Designing a nanobody against a GCN5 family acetyltransferase

A surface that mixes acidic side chains, aromatic rings and exposed backbone poses a problem of desolvation. Covering the rings is generally favorable, but each polar group that loses its water needs a new partner. The site considered here, on a GCN5 family acetyltransferase, was such a surface, with aromatic strands flanked by acidic loops and helices.

The target sequence, possibly one domain of the protein, was: MTSAYPLPVDFDKVGDYPARAGAGGGYVWDELLEYRVWMHPERGAPDECDGEDYYYPFATYEEAIEFCQSVEGAEEPLALVLQREHLDEPEPGVYRHVTEPRHAEWPVEFLSRPRRTPDTIPNFLADDAPKNRLEPVSEL

The starting binder, a nanobody of 115 residues, was: QLQLVESGGGLVQAGGSMRLSCAASRNINVYIMGWHRQAPGKQRELVAKILIGGTYYADSVKGRFTISRDNTKNTVYLQMNSLKVEDTAVYYCAARSLKDGTRYWGQGTQVTVSS

This is the structural model for those sequences.
């Protein structure tokens, strides 16, 4: 399958990452870790966790979307990404370079952004940076 | 709390087969169930795990070991065929919660493969 969607950096670790992750954002990504489909009993998913939400991890987007479409109460797939460094935006238009690694759950459309290189964040912060650099590319 | 109890270990000759069982104290539908092992002087390693998207095996056991589950009995199995002396280890059942990522371990069962 030719896919615009990245594969996990380590297939053997799919399902072994912590459930907790940062919110979307941070503007750059280093690695794809897994895809996730969250299940919501209030939307018709089976009630397996005393009313709480739960998720299934997948190695590929194609597996995740196929599963999501085959069941009720599933959310669209998310991507769990590693961000070795990222951009924080504590106020609109104010950016801070963060060098502490984290995991983040992203809408899969955010994977259209380039992977981080040594120049990605410095170029973003330069005075002549394009105004639309932060917006997701709509196509993968 | 999820409790996991392994059984089925023991002594077996090389080339033989053995089946391990792991009984869980509650519904296993929302846990990633798996088996790990630790040989003397070595780090604990993943042997096999079951995800909804498929099963995963360490390269050293592919084609010889099969993980399976019986949700009506809340039990996970490891069928081990064509056993080798190198498979000698304590085998641990493991579960990881799909809600919050909490990991649970059984007490382990010894598997000894003699030549």

All structures and effects on binding described here were inferred by computation, and none was observed experimentally. Residues are numbered sequentially along each chain, without an antibody numbering scheme. Each trial was compared with the baseline, the best design up to that point.

The first trial combined N29L and V30L in the binder's CDR1, and predicted affinity was essentially unchanged. Leu29, like the asparagine, only grazed target Glu48 and Tyr56. Leu30 kept the valine's contacts with target Glu48, Cys49 and Tyr54 and also reached Tyr56. Losses elsewhere, including the hydrogen bond from binder Asn27 to target Glu48, may have offset the added packing. Neither substitution was kept.

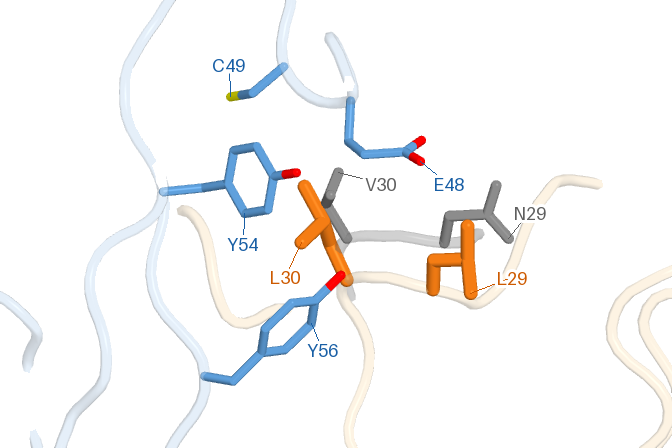
N29L and V30L are shown near target Glu48, Cys49, Tyr54 and Tyr56, with old side chains in gray, new ones in orange and target residues in blue. Only one of the repeated predictions is pictured each time, with dashes for its possible hydrogen bonds; the discussion ignores those that don't recur across predictions.

The second trial, N29R, left the design about as likely to bind, by the model. Arginine turned a glancing contact into a salt bridge with target Glu48. An exposed ion pair often does little more than repay the cost of displacing water, which may have been the case here. The baseline stayed as it was.

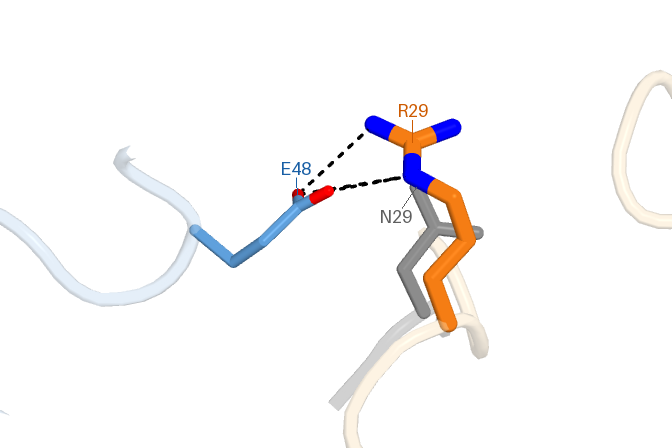
N29R is shown beside target Glu48.

The third trial made L51Y in CDR2, and the design was predicted to bind worse. Leucine had rested against target Val14, whereas tyrosine met both Val14 and Pro57. The contacts did not explain the decline, though they showed that touching more of the target need not help. Leu51 was retained.

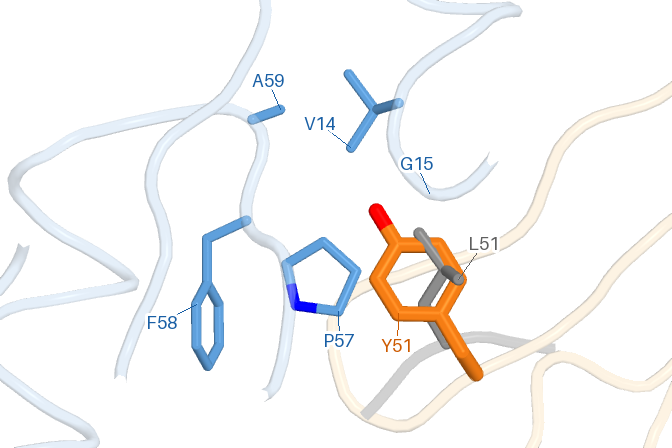
L51Y is shown with target Val14, Gly15, Pro57, Phe58 and Ala59.

In the fourth trial, I32Y in CDR1 gave a much lower predicted affinity. Isoleucine had fitted against target Gly15 and Pro57, but with tyrosine the binder could not be placed reliably. Glycine and proline offer no flexible side chain to move aside, so there may have been too little room for the ring. The substitution was discarded.

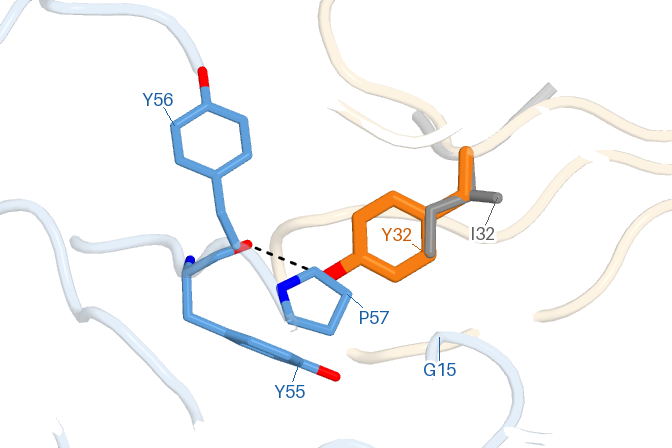
I32Y is shown with target Gly15, Tyr55, Tyr56 and Pro57.

The fifth trial, K49H in CDR2, was expected to hurt binding. Lysine had donated hydrogen bonds to the backbone of target Asp12 and Val14 and formed a salt bridge with Asp16. Histidine kept only the bond to Val14. Being shorter and mostly neutral, it was probably a poor replacement for an ammonium group among so many oxygen atoms. Lys49 stayed.

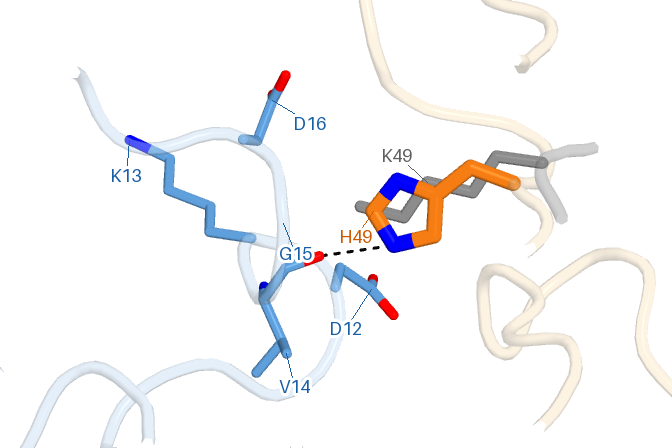
K49H is shown against the target segment from Asp12 to Asp16.

The sixth trial paired G53S in CDR2 with D100N in CDR3, and predicted affinity was higher. Glycine had lain at the edge of contact with target Phe58 and Glu63, and serine now packed against Phe58. Asn100, like the aspartate, only brushed target Ala19, but it removed a negative charge near an acidic surface. Elsewhere, binder Leu46 met target Asp12, while CDR1 lost its hydrogen bond to target Glu48 and its packing against Tyr54. Either substitution could have supplied the benefit, and both entered the baseline.

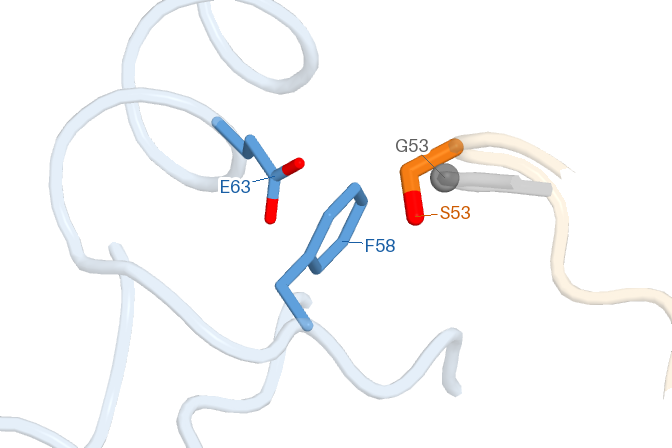
G53S is shown with target Phe58 and Glu63.

The seventh trial combined I32L and L51Q, which made the design far less likely to bind, by the model. In the baseline, binder Ile32 sat against target Gly15 and Pro57, and binder Leu51 lightly touched those residues and Val14. The variant had no dependable bound arrangement. Altered branching at one position or added polarity at the other may have disturbed this shared patch, but the effects could not be separated. Both were dropped.

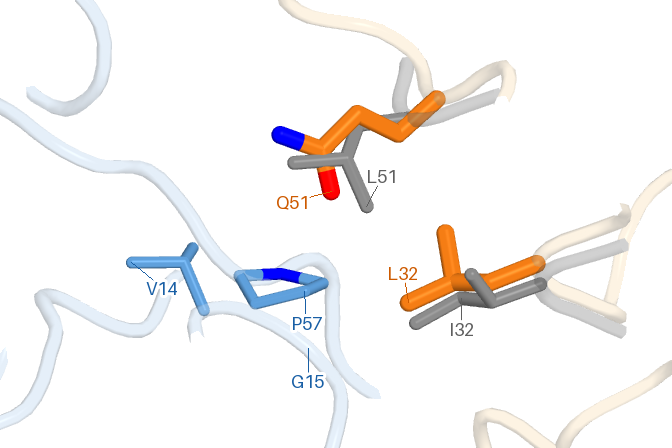
I32L and L51Q are shown with target Val14, Gly15 and Pro57.

With Y56L in the binder's CDR2, the design of the eighth trial was predicted to bind better. The tyrosine had skimmed target Ala59 and Glu63, and leucine made an equally faint contact with target Phe11. These contacts offered no clear explanation, although a bulky ring may have been awkward at the rim of the interface. Leu56 was carried forward.

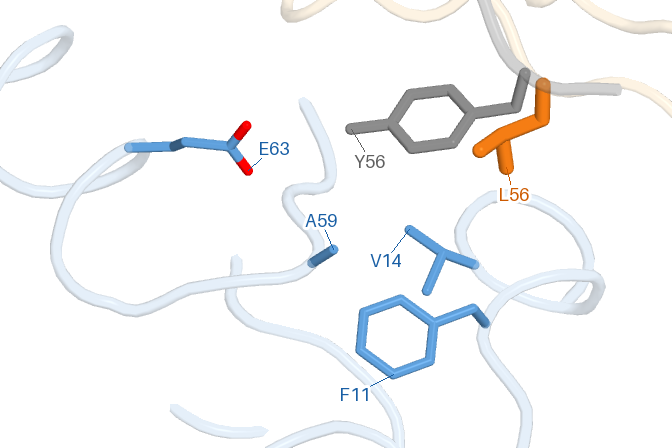
Binder substitution Y56L is shown with target Phe11, Val14, Ala59 and Glu63.

The ninth trial, S53R, lowered predicted affinity sharply. Arginine preserved the serine's contact with target Phe58 and added a salt bridge to target Glu66, so the contacts alone did not account for the loss. Accommodating and ordering a long, charged side chain may have cost more than the ion pair returned. Ser53 remained.

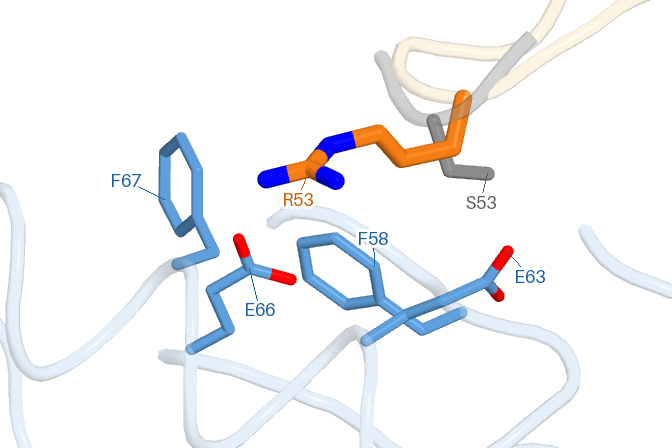
S53R is shown with target Phe58, Glu63, Glu66 and Phe67.

The tenth trial joined S53H with L56V, a combination expected to hurt binding. Histidine extended the serine's packing from target Phe58 to Phe67. Valine settled against target Phe11 and Asp12, where leucine had only grazed Phe11, while binder Leu46 lost its contact with Asp12. The result fitted a preference for a small residue at binder position 53, but the valine could equally have been responsible. Neither was adopted.

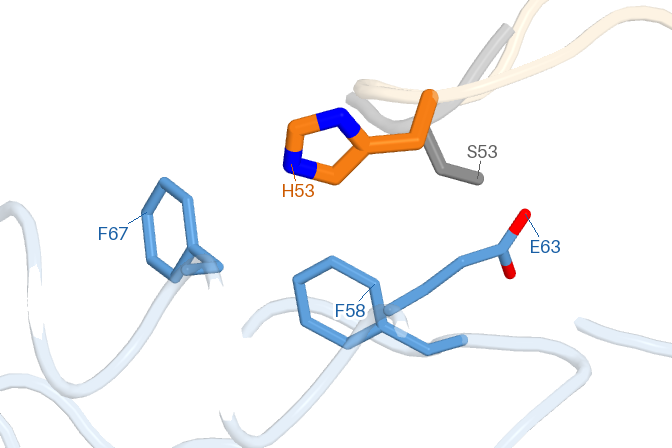
S53H is shown with target Phe58, Glu63 and Phe67.

In the eleventh trial, K49Y, the design was predicted to bind much worse. Lysine had tied together target Asp12, Val14 and Asp16, and no trustworthy complex emerged with tyrosine. Together with the histidine result, this suggested that the site favored a slender, positively charged side chain over a ring. Lys49 was again retained.

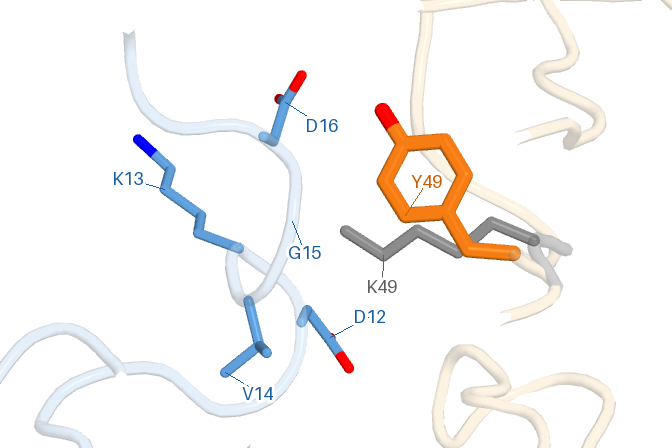
K49Y is shown with target Asp12, Lys13, Val14, Gly15 and Asp16.

The twelfth trial placed I28K in CDR1, and predicted affinity was lower. Isoleucine had made no persistent contact with the target. Lysine formed a salt bridge with target Asp50, but the bridge between binder Lys99 and target Glu52 disappeared. One ion pair had thus been traded for another, and the isoleucine may also have supported its own loop. The baseline was unchanged.

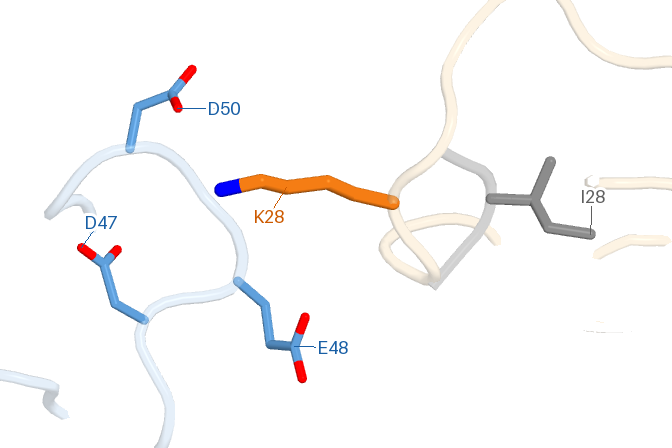
I28K is shown near target Asp47, Glu48 and Asp50, with the old binder superimposed on the new pose.

The thirteenth trial, R96G in CDR3, made the design more likely to bind, by the model. Arginine had lain against target Asp16 and hydrogen-bonded to its backbone, whereas glycine made no lasting contact. The gain was therefore not explained by contacts. Glycine may have relieved crowding or let the loop adopt a more suitable shape, while binder Lys49 and Arg103 remained available to pair with target Asp16. Gly96 joined the baseline.

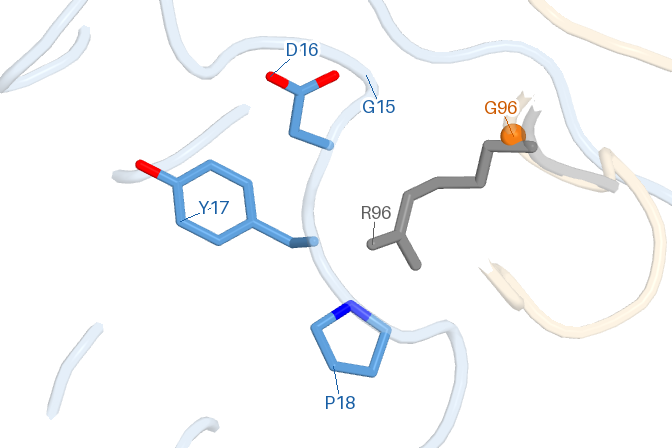
R96G is shown with target Gly15, Asp16, Tyr17 and Pro18.

The fourteenth trial combined I52L and N100M, and predicted affinity was far lower. Binder Ile52 had nestled among target Tyr56, Phe58 and Phe67, and binder Asn100 by now shared a backbone hydrogen bond with target Ala19. The variant's position on the target was too uncertain to interpret. Leucine may have fitted the aromatic cluster poorly, or methionine may have shifted the CDR3 backbone, but neither was tested alone. Both were set aside.

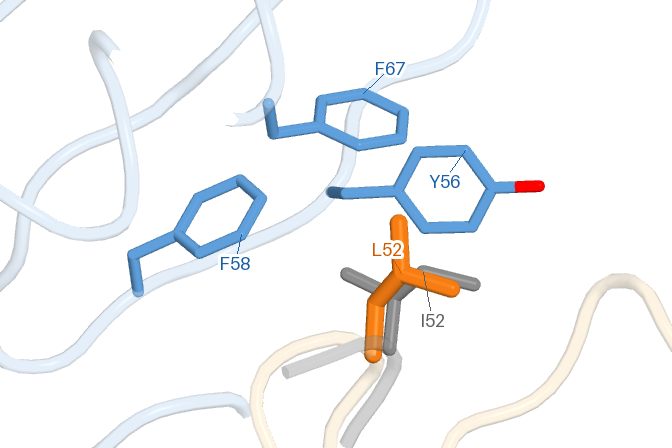
I52L is shown with target Tyr56, Phe58 and Phe67.

In the fifteenth trial, G101R in CDR3 was expected neither to help nor to hurt appreciably. Glycine had made only marginal contacts with target Tyr17, Pro18, Ala19 and Tyr55. Arginine packed against both tyrosines and hydrogen-bonded to the backbone of target Gly15 and Tyr55. Binder Leu98 also gained contact with target Tyr54, while binder Val30 lost target Cys49. The cost of desolvating and immobilizing arginine may have cancelled the gains, and Gly101 was kept.

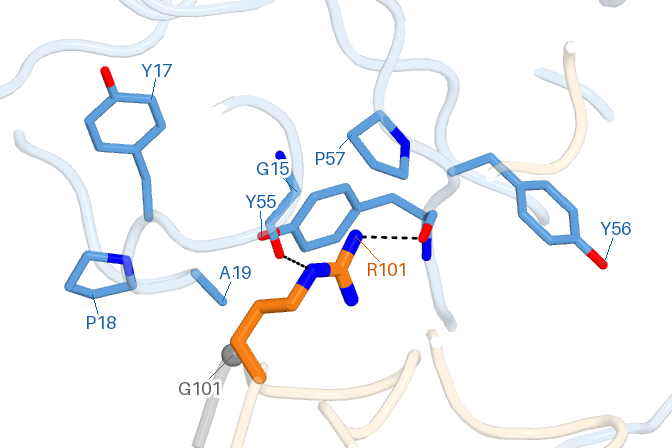
G101R is shown with target Gly15, Tyr17, Pro18, Ala19 and Tyr55.

The best design overall came from the thirteenth trial and carried G53S, Y56L, R96G and D100N. It was predicted to bind far better than the starting nanobody, and its interface was modelled with confidence.

Its sequence was: QLQLVESGGGLVQAGGSMRLSCAASRNINVYIMGWHRQAPGKQRELVAKILISGTLYADSVKGRFTISRDNTKNTVYLQMNSLKVEDTAVYYCAAGSLKNGTRYWGQGTQVTVSS

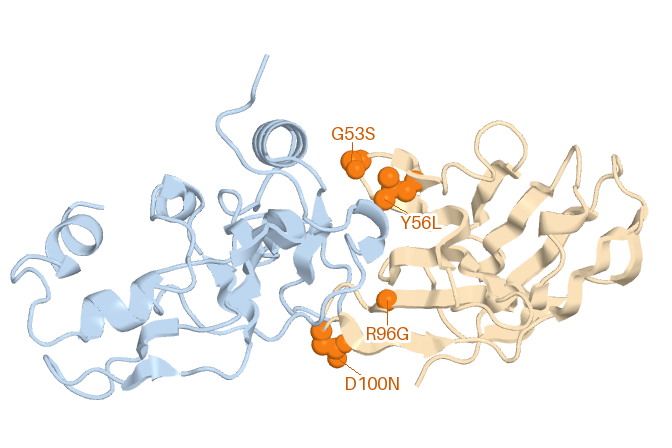
The whole final complex is shown with the target in pale blue, the binder in pale orange and the side chains that differ from the start as orange spheres.

The predictions favored a binder that covered the target's nonpolar surface with aliphatic side chains. Binder Ile32 lay against target Gly15 and Pro57, and binder Ile52 against target Tyr56, Phe58 and Phe67. Binder Leu98 also met target Tyr56, while binder Val30 and Leu46 added packing at target Glu48 and Cys49 and at Asp12, respectively. Among the polar contacts, binder Lys49 had the strongest support, serving both the backbone of target Asp12 and Val14 and the charge of Asp16. Binder Arg103 and Lys99, never themselves substituted, paired with target Asp16 and Glu52, and the backbones of binder Leu98 and Asn100 bonded to target Tyr55 and Ala19.

Around these contacts, the predictions favored leucine at binder position 56, glycine at 96, and a small serine at 53 together with a neutral asparagine at 100. They disfavored the rings tried at positions 32, 49 and 51, arginine at 53 and lysine at 28, as well as both pairs of substitutions that turned an interface isoleucine into leucine. Despite the acidity of the site, no added positive charge raised predicted affinity, which suggested that the fit of a side chain mattered more than an extra salt bridge.